Engineer: What surface does this nanobody cover on its target, S-adenosylmethionine decarboxylase from Bacteroidota?

Target: MEHITPQHKSVTAHIYSLRLWIKTIEPEYLKETFDKLLSSTEFHVLNFSEYFFPVQGYTAIWLLAESHLAIHTFPQNGWCYIELSGCNKDKTNLFREQVGLMDFEIKWETPEMTESSPGDS

Starting binder: EVQLVESGGGLVQPGRSLTLSCAASGFTISNVVLGWYRQAPGKQRELVAAIGPSSTLYADSVKGRFTISRDNAKNSIYLQMNSLRPEDTALYYCAARLGYGTLSLYYWGQGTQVTVSS

Modelled complex:
């Protein structure tokens, strides 16, 4: 009996990326804020790493089941850079919307989430 | 011209309710982030509630008492304020975050006063 394959599927991984800046730099606030945000958008956090630079700022990364969230602060200008990647379009869209609701100034590097893949092969 | 006009403020007794309204003109609110902010005398302005296309956000101090809502047909947002307390006394502002390319811009109304006192 012949096995029916539903359709030929490209072996392309799809990564959805979001990059932005927010005008807030306090590390405890940032960690608490993003811990809550990842939880509410159902990203599964596997590990967390952070480092405090005495002059250059604060760096943190959440290792996610799908990829990562990274933040970097720049105390000289008061900005925090944020980079999120993941394989789930809906979770990434929800993260984007919820960040956009928060009470800080935002500069979007990607006004819309970007999709990336290695292409068809 | 972008305009936001708040209404519905007033003097009320503790424990009572008020509904604030914010009518937007010059843009369509359906895919825009809007919010209510408040500022008491001598204090910094704070976010009370925000609403996006598919979700809402509330300050911890108002959760369970205040509800933000959107009516796209009337191009308006609302804040239902229940169980009001004296510490809710403030000037309440409606605001919209309008994005242009890589920059989000805020537009603000003039505010409506809410006073909660015996």
């Amino acid at each position: 009996m012949e096995h029916i394959t539903p359709q030929h599927k490209s072996v392309t991984a799809h990564i959805y990326s979001l990059r932005l800046w927010i005008k807030t730099i306090e590390p405890e606030y940032l960690k608490e804020t993003f811990d809550k945000l990842l939880s509410s958008t159902e990203f599964h956090v596997l590990n967390f790493s952070e480092y405090f630079f005495p002059v250059q700022g604060y760096t943190a990364i959440w290792l996610l089941a799908e990829s990562h969230l990274a933040i970097h602060t720049f105390p000289q200008n008061g900005w925090c850079y944020i980079e999120l990647s993941g394989c789930n379009k809906d979770k990434t869209n929800l993260f984007r919307e919820q960040v956009g609701l928060m009470d800080f100034e935002i500069k979007w590097e990607t006004p819309e989430m970007t999709e990336s893949s290695p292409g068809d092969s | 011209e972008v305009q936001l006009v708040e209404s519905g403020g007033g003097l009320v007794q503790p424990g009572r309710s008020l509904t604030l309204s914010c009518a937007a003109s010059g843009f369509t609110i359906s895919n825009v982030v809007l919010g209510w902010y408040r500022q008491a005398p001598g204090k910094q302005r704070e976010l009370v509630a925000a609403i996006g296309p598919s979700s809402t956000l509330y300050a911890d101090s108002v959760k369970g008492r205040f509800t933000i809502s959107r009516d796209n047909a009337k191009n308006s947002i609302y804040l239902q304020m229940n169980s009001l307390r004296p510490e809710d006394t403030a000037l309440y502002y409606c605001a919209a975050r309008l994005g242009y390319g890589t920059l989000s811009l805020y537009y603000w109304g003039q505010g409506t006063q809410v006073t909660v006192s015996s």

Analyst: It covers a helix bearing Glu97, Gly100 and Leu101, a loop from Met102 to Glu105, and a strand from Ile106 to Trp108. Numbering is sequential along each chain, not an antibody scheme. All structures and outcomes here are computed and remain experimentally untested.

Engineer: In the binder's CDR2, Gly52 grazes target Glu97 and Leu101, Pro53 rests on Glu97, and Leu57 covers Leu101 and Met102. How do G52Y, P53K and L57M rate together?

Analyst: Very harmful, most likely. No reliable pose is predicted. Tyrosine may crowd the helix, but the changes can't be separated.

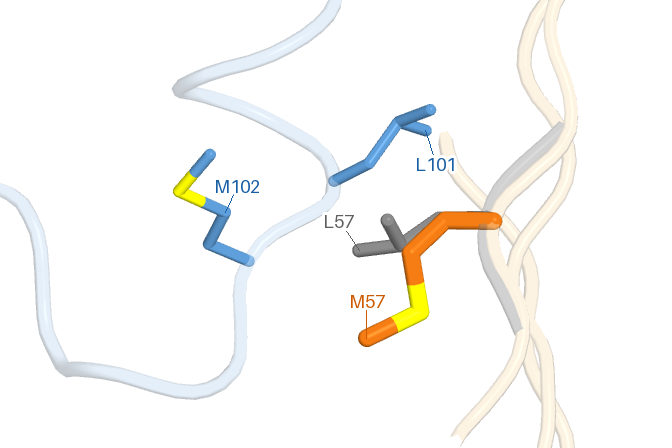
L57M overlaid on the earlier pose, with the old side chain gray, the new one orange, and target Leu101 and Met102 blue. In every panel, a dashed line is a polar contact in that particular model; the discussion ignores those that don't recur across predictions.

Engineer: Binder Ser55 hydrogen-bonds to target Glu97. If G52W and S55Y were the only differences from the start, would binding remain the same?

Analyst: No, predicted binding falls sharply, again without a dependable pose. Two large rings may not fit against the helix.

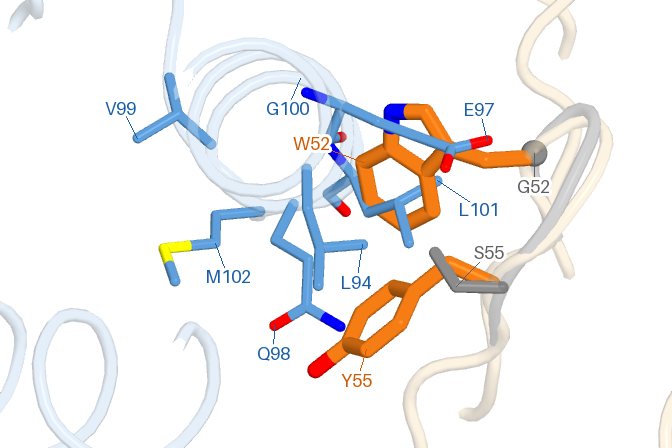
G52W and S55Y overlaid on the earlier pose, near target Glu97 and Leu101.

Engineer: In CDR3, Thr102 pairs backbones with target Trp108, Leu105 has no lasting contact, and Tyr106 brushes target Met102 and Phe104. Do T102G, L105K and Y106F disrupt association?

Analyst: No, predicted association improves, making this the running best. Phe106 settles against target Met102 and Asp103, Gly102 only skims the strand, and Lys105 stays free. Closer ring packing may help, though this mutant doesn't isolate it.

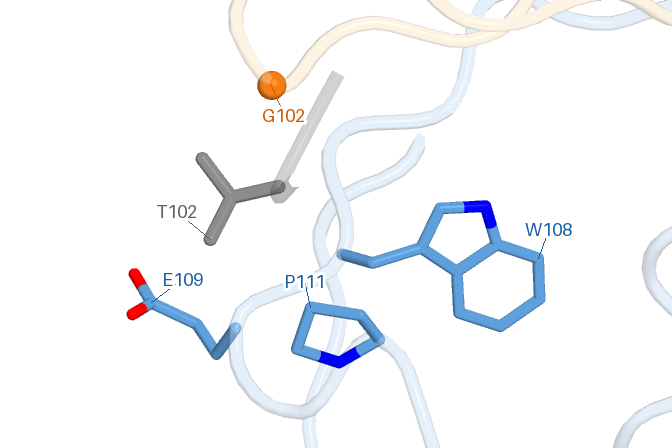
T102G beside target Trp108, Glu109 and Pro111.

Engineer: Say whether F106G, taking that ring off target Met102 and Asp103, hurts or helps.

Analyst: It hurts predicted binding. Gly106 holds no contact, the pose shifts, and the binder loses contacts with target Gly100, Ile106 and Lys107. The ring probably steadies CDR3.

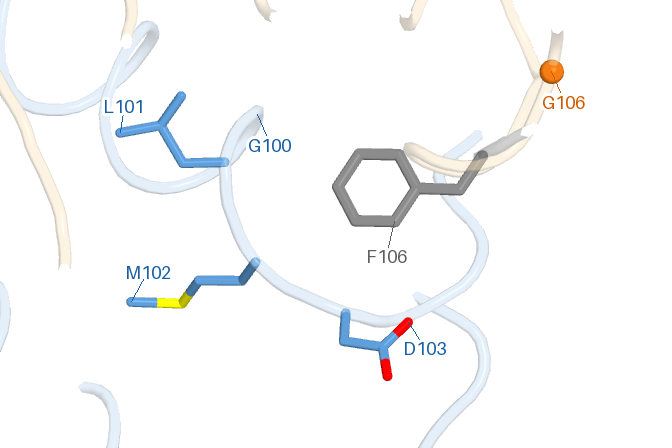
F106G beside target Met102 and Asp103.

Engineer: Tell me if S55V with F106V compromises binding, given the serine's bonds to target Glu97 and the ring's loop contacts.

Analyst: Yes, severely in the prediction, which finds no convincing pose. Valine supplies neither a hydroxyl nor a broad ring, and either loss could matter.

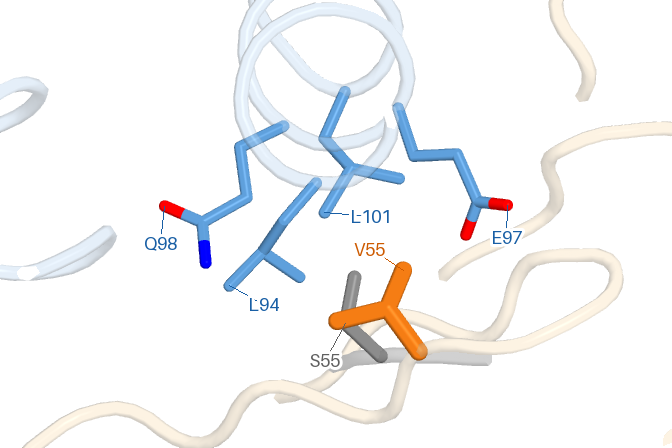
S55V near target Glu97, Gln98 and Leu101.

Engineer: Binder Pro53 lies against target Glu97. Rate P53E.

Analyst: Neutral, most likely, and it isn't kept. Glu53 hardly reaches Glu97, suggesting that the proline's contact contributes little.

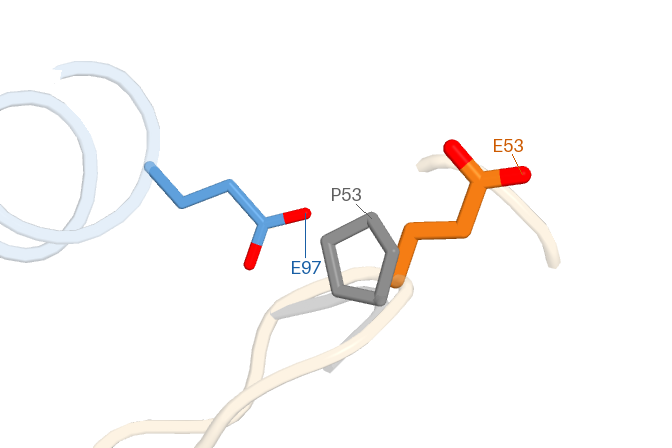
P53E beside target Glu97.

Engineer: Binder Ser55 bonds to target Glu97 through both backbone and side chain. With S55N alone, would binding stay the same?

Analyst: No, it is expected to decrease. Asn55 still bonds to Glu97 and also touches target Leu94, but binder Ser54 loses its backbone bond to Glu97. The larger group may nudge CDR2 out of place.

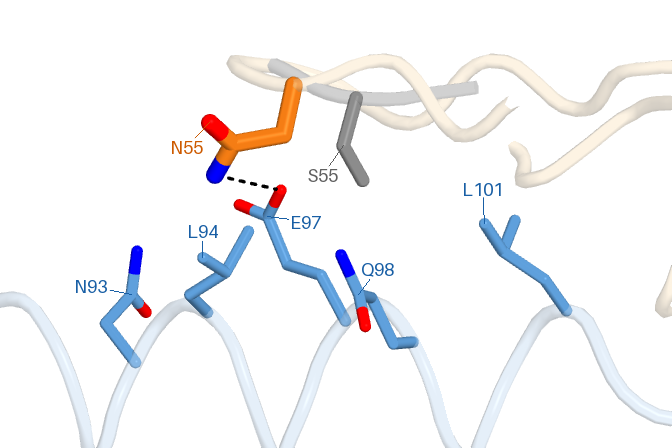
S55N near target Leu94, Glu97 and Gln98.

Engineer: Binder Arg97 hydrogen-bonds to the target backbone at Gly100, Met102 and Phe104, and leans on Gly100 and Ile106. Binder Tyr100 has no stable contact. Do R97K and Y100E disrupt association?

Analyst: No, modelled association improves, and both carry forward. Lys97 keeps those bonds without the packing, Glu100 stays free, and binder Thr56 gains a backbone bond to target Gln98. Lysine's compact charged tip may suit the carbonyls at the helix end, but either change could be responsible.

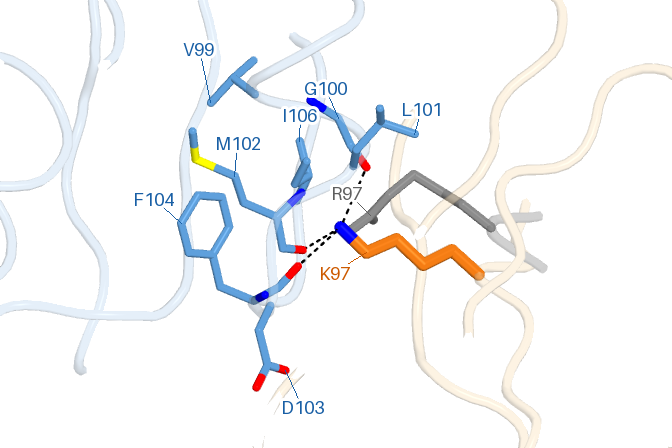
R97K among target Gly100, Met102, Phe104 and Ile106.

Engineer: Binder Ser54 bonds to target Glu97, Leu57 covers target Leu101 and Met102, and Lys97 holds those carbonyls. Do S54Y, L57V and K97N hurt or help?

Analyst: They hurt predicted binding badly, leaving no trustworthy pose. Asparagine probably lacks lysine's reach, though the CDR2 changes could also be at fault.

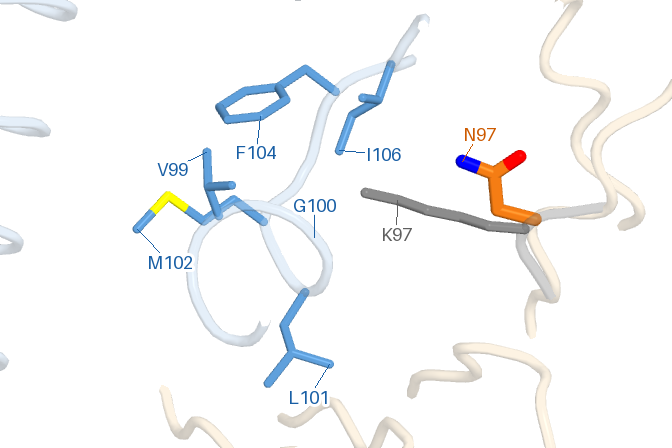
K97N overlaid on the earlier pose, near target Gly100, Met102 and Phe104.

Engineer: Binder Gly52 grazes target Leu101, Leu57 lies over it, and Gly102 now pairs backbones with target Trp108. Tell me if G52E, L57A and G102A compromise binding.

Analyst: Yes, predicted binding is far poorer, with no settled pose. Adding charge while removing hydrophobic cover near Leu101 is one plausible cause.

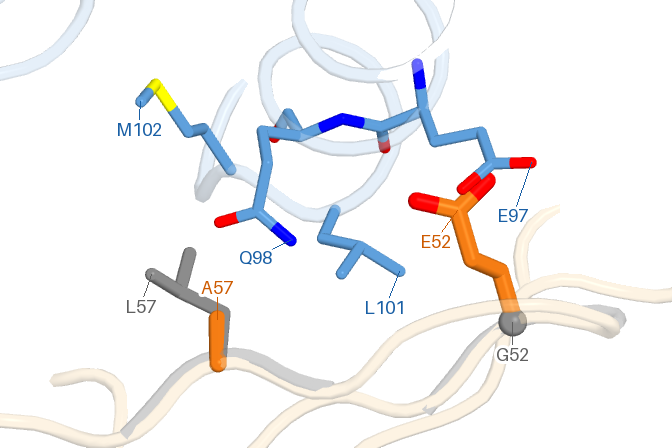
L57A and G52E overlaid on the earlier pose, near target Glu97, Leu101 and Met102.

Engineer: Rate E100R with G102D, replacing the binder's free glutamate and the glycine paired with target Trp108.

Analyst: Very harmful, most likely. Yet Asp102 keeps the pairing and touches target Lys107, while Arg100 stays free. The contacts don't explain the drop.

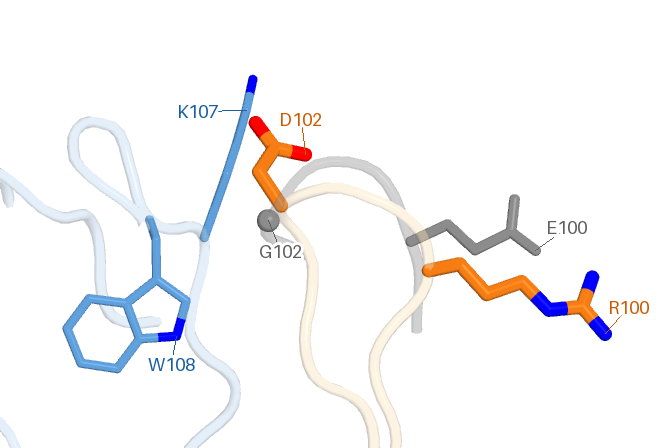
G102D and E100R with target Lys107 and Trp108.

Engineer: Binder Phe106 now rests on target Asp103 and Phe104. If F106W were the only difference, would binding remain the same?

Analyst: Yes, roughly, by prediction, so phenylalanine stays. Trp106 hydrogen-bonds to the backbone of target Met102, and binder Tyr37 bonds to Asp103. These gains may offset the lost packing.

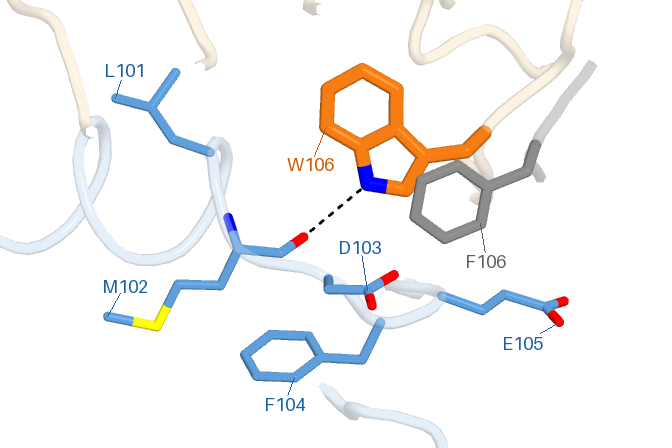
F106W beside target Met102, Asp103 and Phe104.

Engineer: In CDR1, Val33 touches target Leu101. Does V33N disrupt association?

Analyst: No, it promotes predicted association and joins the running best. Asn33 keeps that contact and bonds to the backbone of target Gly100. The gain probably comes from its amide, a donor that valine's side chain lacks.

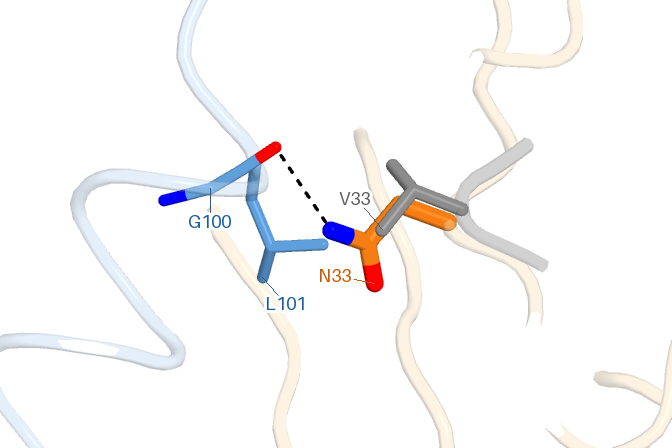
V33N beside target Gly100 and Leu101.

Engineer: Binder Ser55 now bonds to target Glu97 and Gln98, while Gly102 holds the strand and Phe106 the loop. Say whether S55Y, G102M and F106N hurt or help.

Analyst: They are predicted to hurt greatly, and no credible pose emerges. All three parts of the interface change, so the cause is unclear.

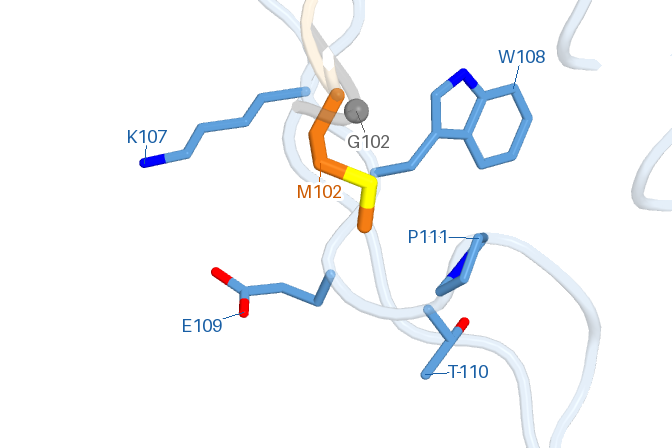
G102M near target Lys107, Trp108 and Glu109.

Engineer: Binder Ser104 pairs backbones with target Ile106. Tell me if S104G compromises binding.

Analyst: It doesn't; it strengthens predicted binding and is kept. The pairing survives, and target Glu105 gains packing from binder Lys105 and a backbone bond from Phe106. Glycine's flexibility may let CDR3 lie closer.

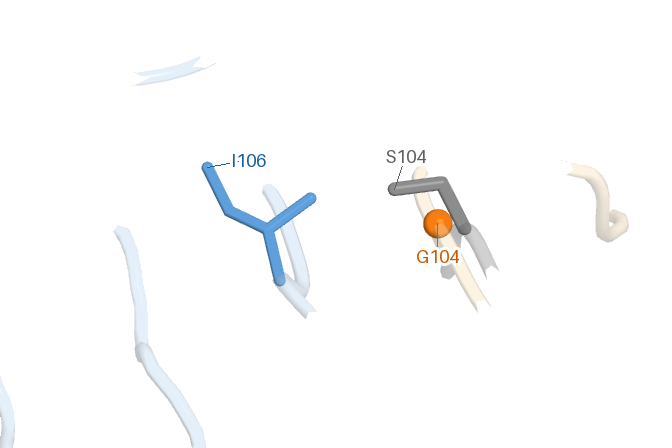
S104G beside target Ile106.

Engineer: Binder Phe106 now spans target Asp103, Phe104 and Glu105. Rate F106Y.

Analyst: Very harmful, most likely. Tyr106 merely brushes target Met102 and Asp103, and binder Gly101 loses its bond to target Lys107. Since tryptophan was tolerated earlier, the hydroxyl's placement seems a likelier problem than size.

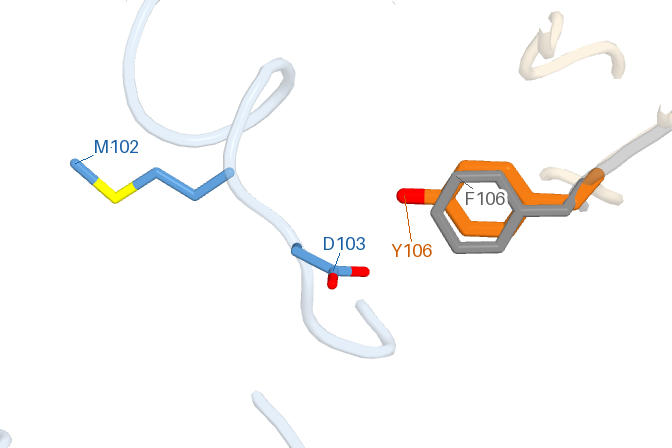
F106Y near target Met102 and Asp103, with the old binder overlaid on the new pose.

Engineer: Binder Ser55 now sits against target Glu97. With S55N in this running best, would binding stay the same?

Analyst: No, predicted binding drops steeply, this time with no reliable pose. The present fit may leave less room for asparagine.

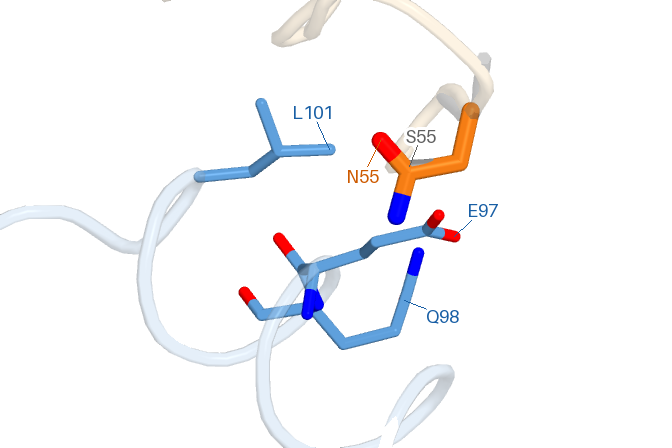
S55N overlaid on the earlier pose, near target Glu97, Gln98 and Leu101.

Engineer: Binder Gly104 pairs backbones with target Ile106. Does G104P disrupt association?

Analyst: Yes, computed association weakens. Pro104 touches target Trp108, but the bonds to target Ile106 and Lys107 disappear. Proline is rigid and has no backbone NH, which probably spoils the pairing.

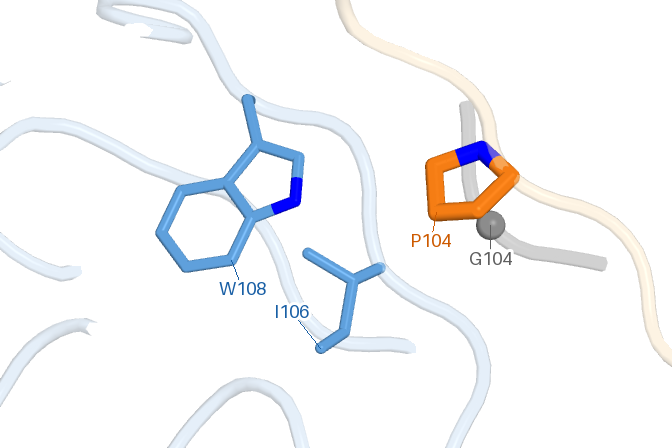
G104P beside target Ile106 and Trp108.

Engineer: Which mutant is best overall?

Analyst: The one combining V33N, R97K, Y100E, T102G, S104G, L105K and Y106F. It ranks far above the start, with a confidently predicted interface.

Its sequence: EVQLVESGGGLVQPGRSLTLSCAASGFTISNVNLGWYRQAPGKQRELVAAIGPSSTLYADSVKGRFTISRDNAKNSIYLQMNSLRPEDTALYYCAAKLGEGGLGKFYWGQGTQVTVSS

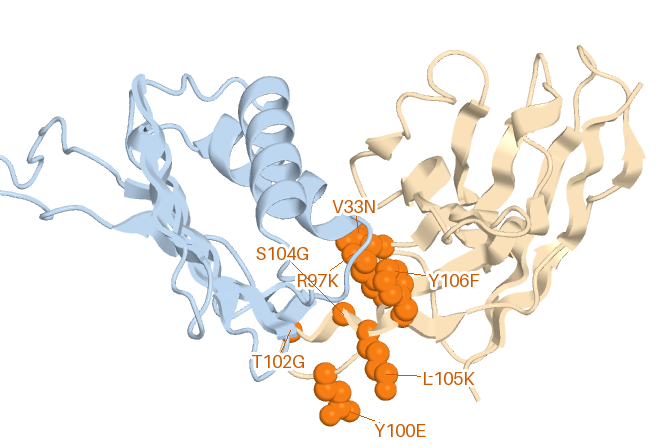
The final complex, target pale blue and binder pale orange, with side chains that differ from the start as orange spheres.

Engineer: What does this target want from a binder?

Analyst: Along the helix, the predictions favor a compact CDR2, with Gly52, Ser54 and Ser55 near target Glu97 and Leu101, and hydrophobic Leu57 over Leu101 and Met102. At the helix end they favor donors to the target backbone, binder Asn33 and Lys97, though only the asparagine's benefit is isolated.

Over the loop they favor an aromatic at binder position 106, phenylalanine or possibly tryptophan, with framework Tyr37 and Leu47 against target Asp103. Along the strand they favor backbone pairing, through binder Gly102 and Gly104.

They argue against asparagine at binder position 55, proline at 104, and glycine or tyrosine at 106. Larger residues at 52 and 102 also look risky, although that evidence comes only from combined changes.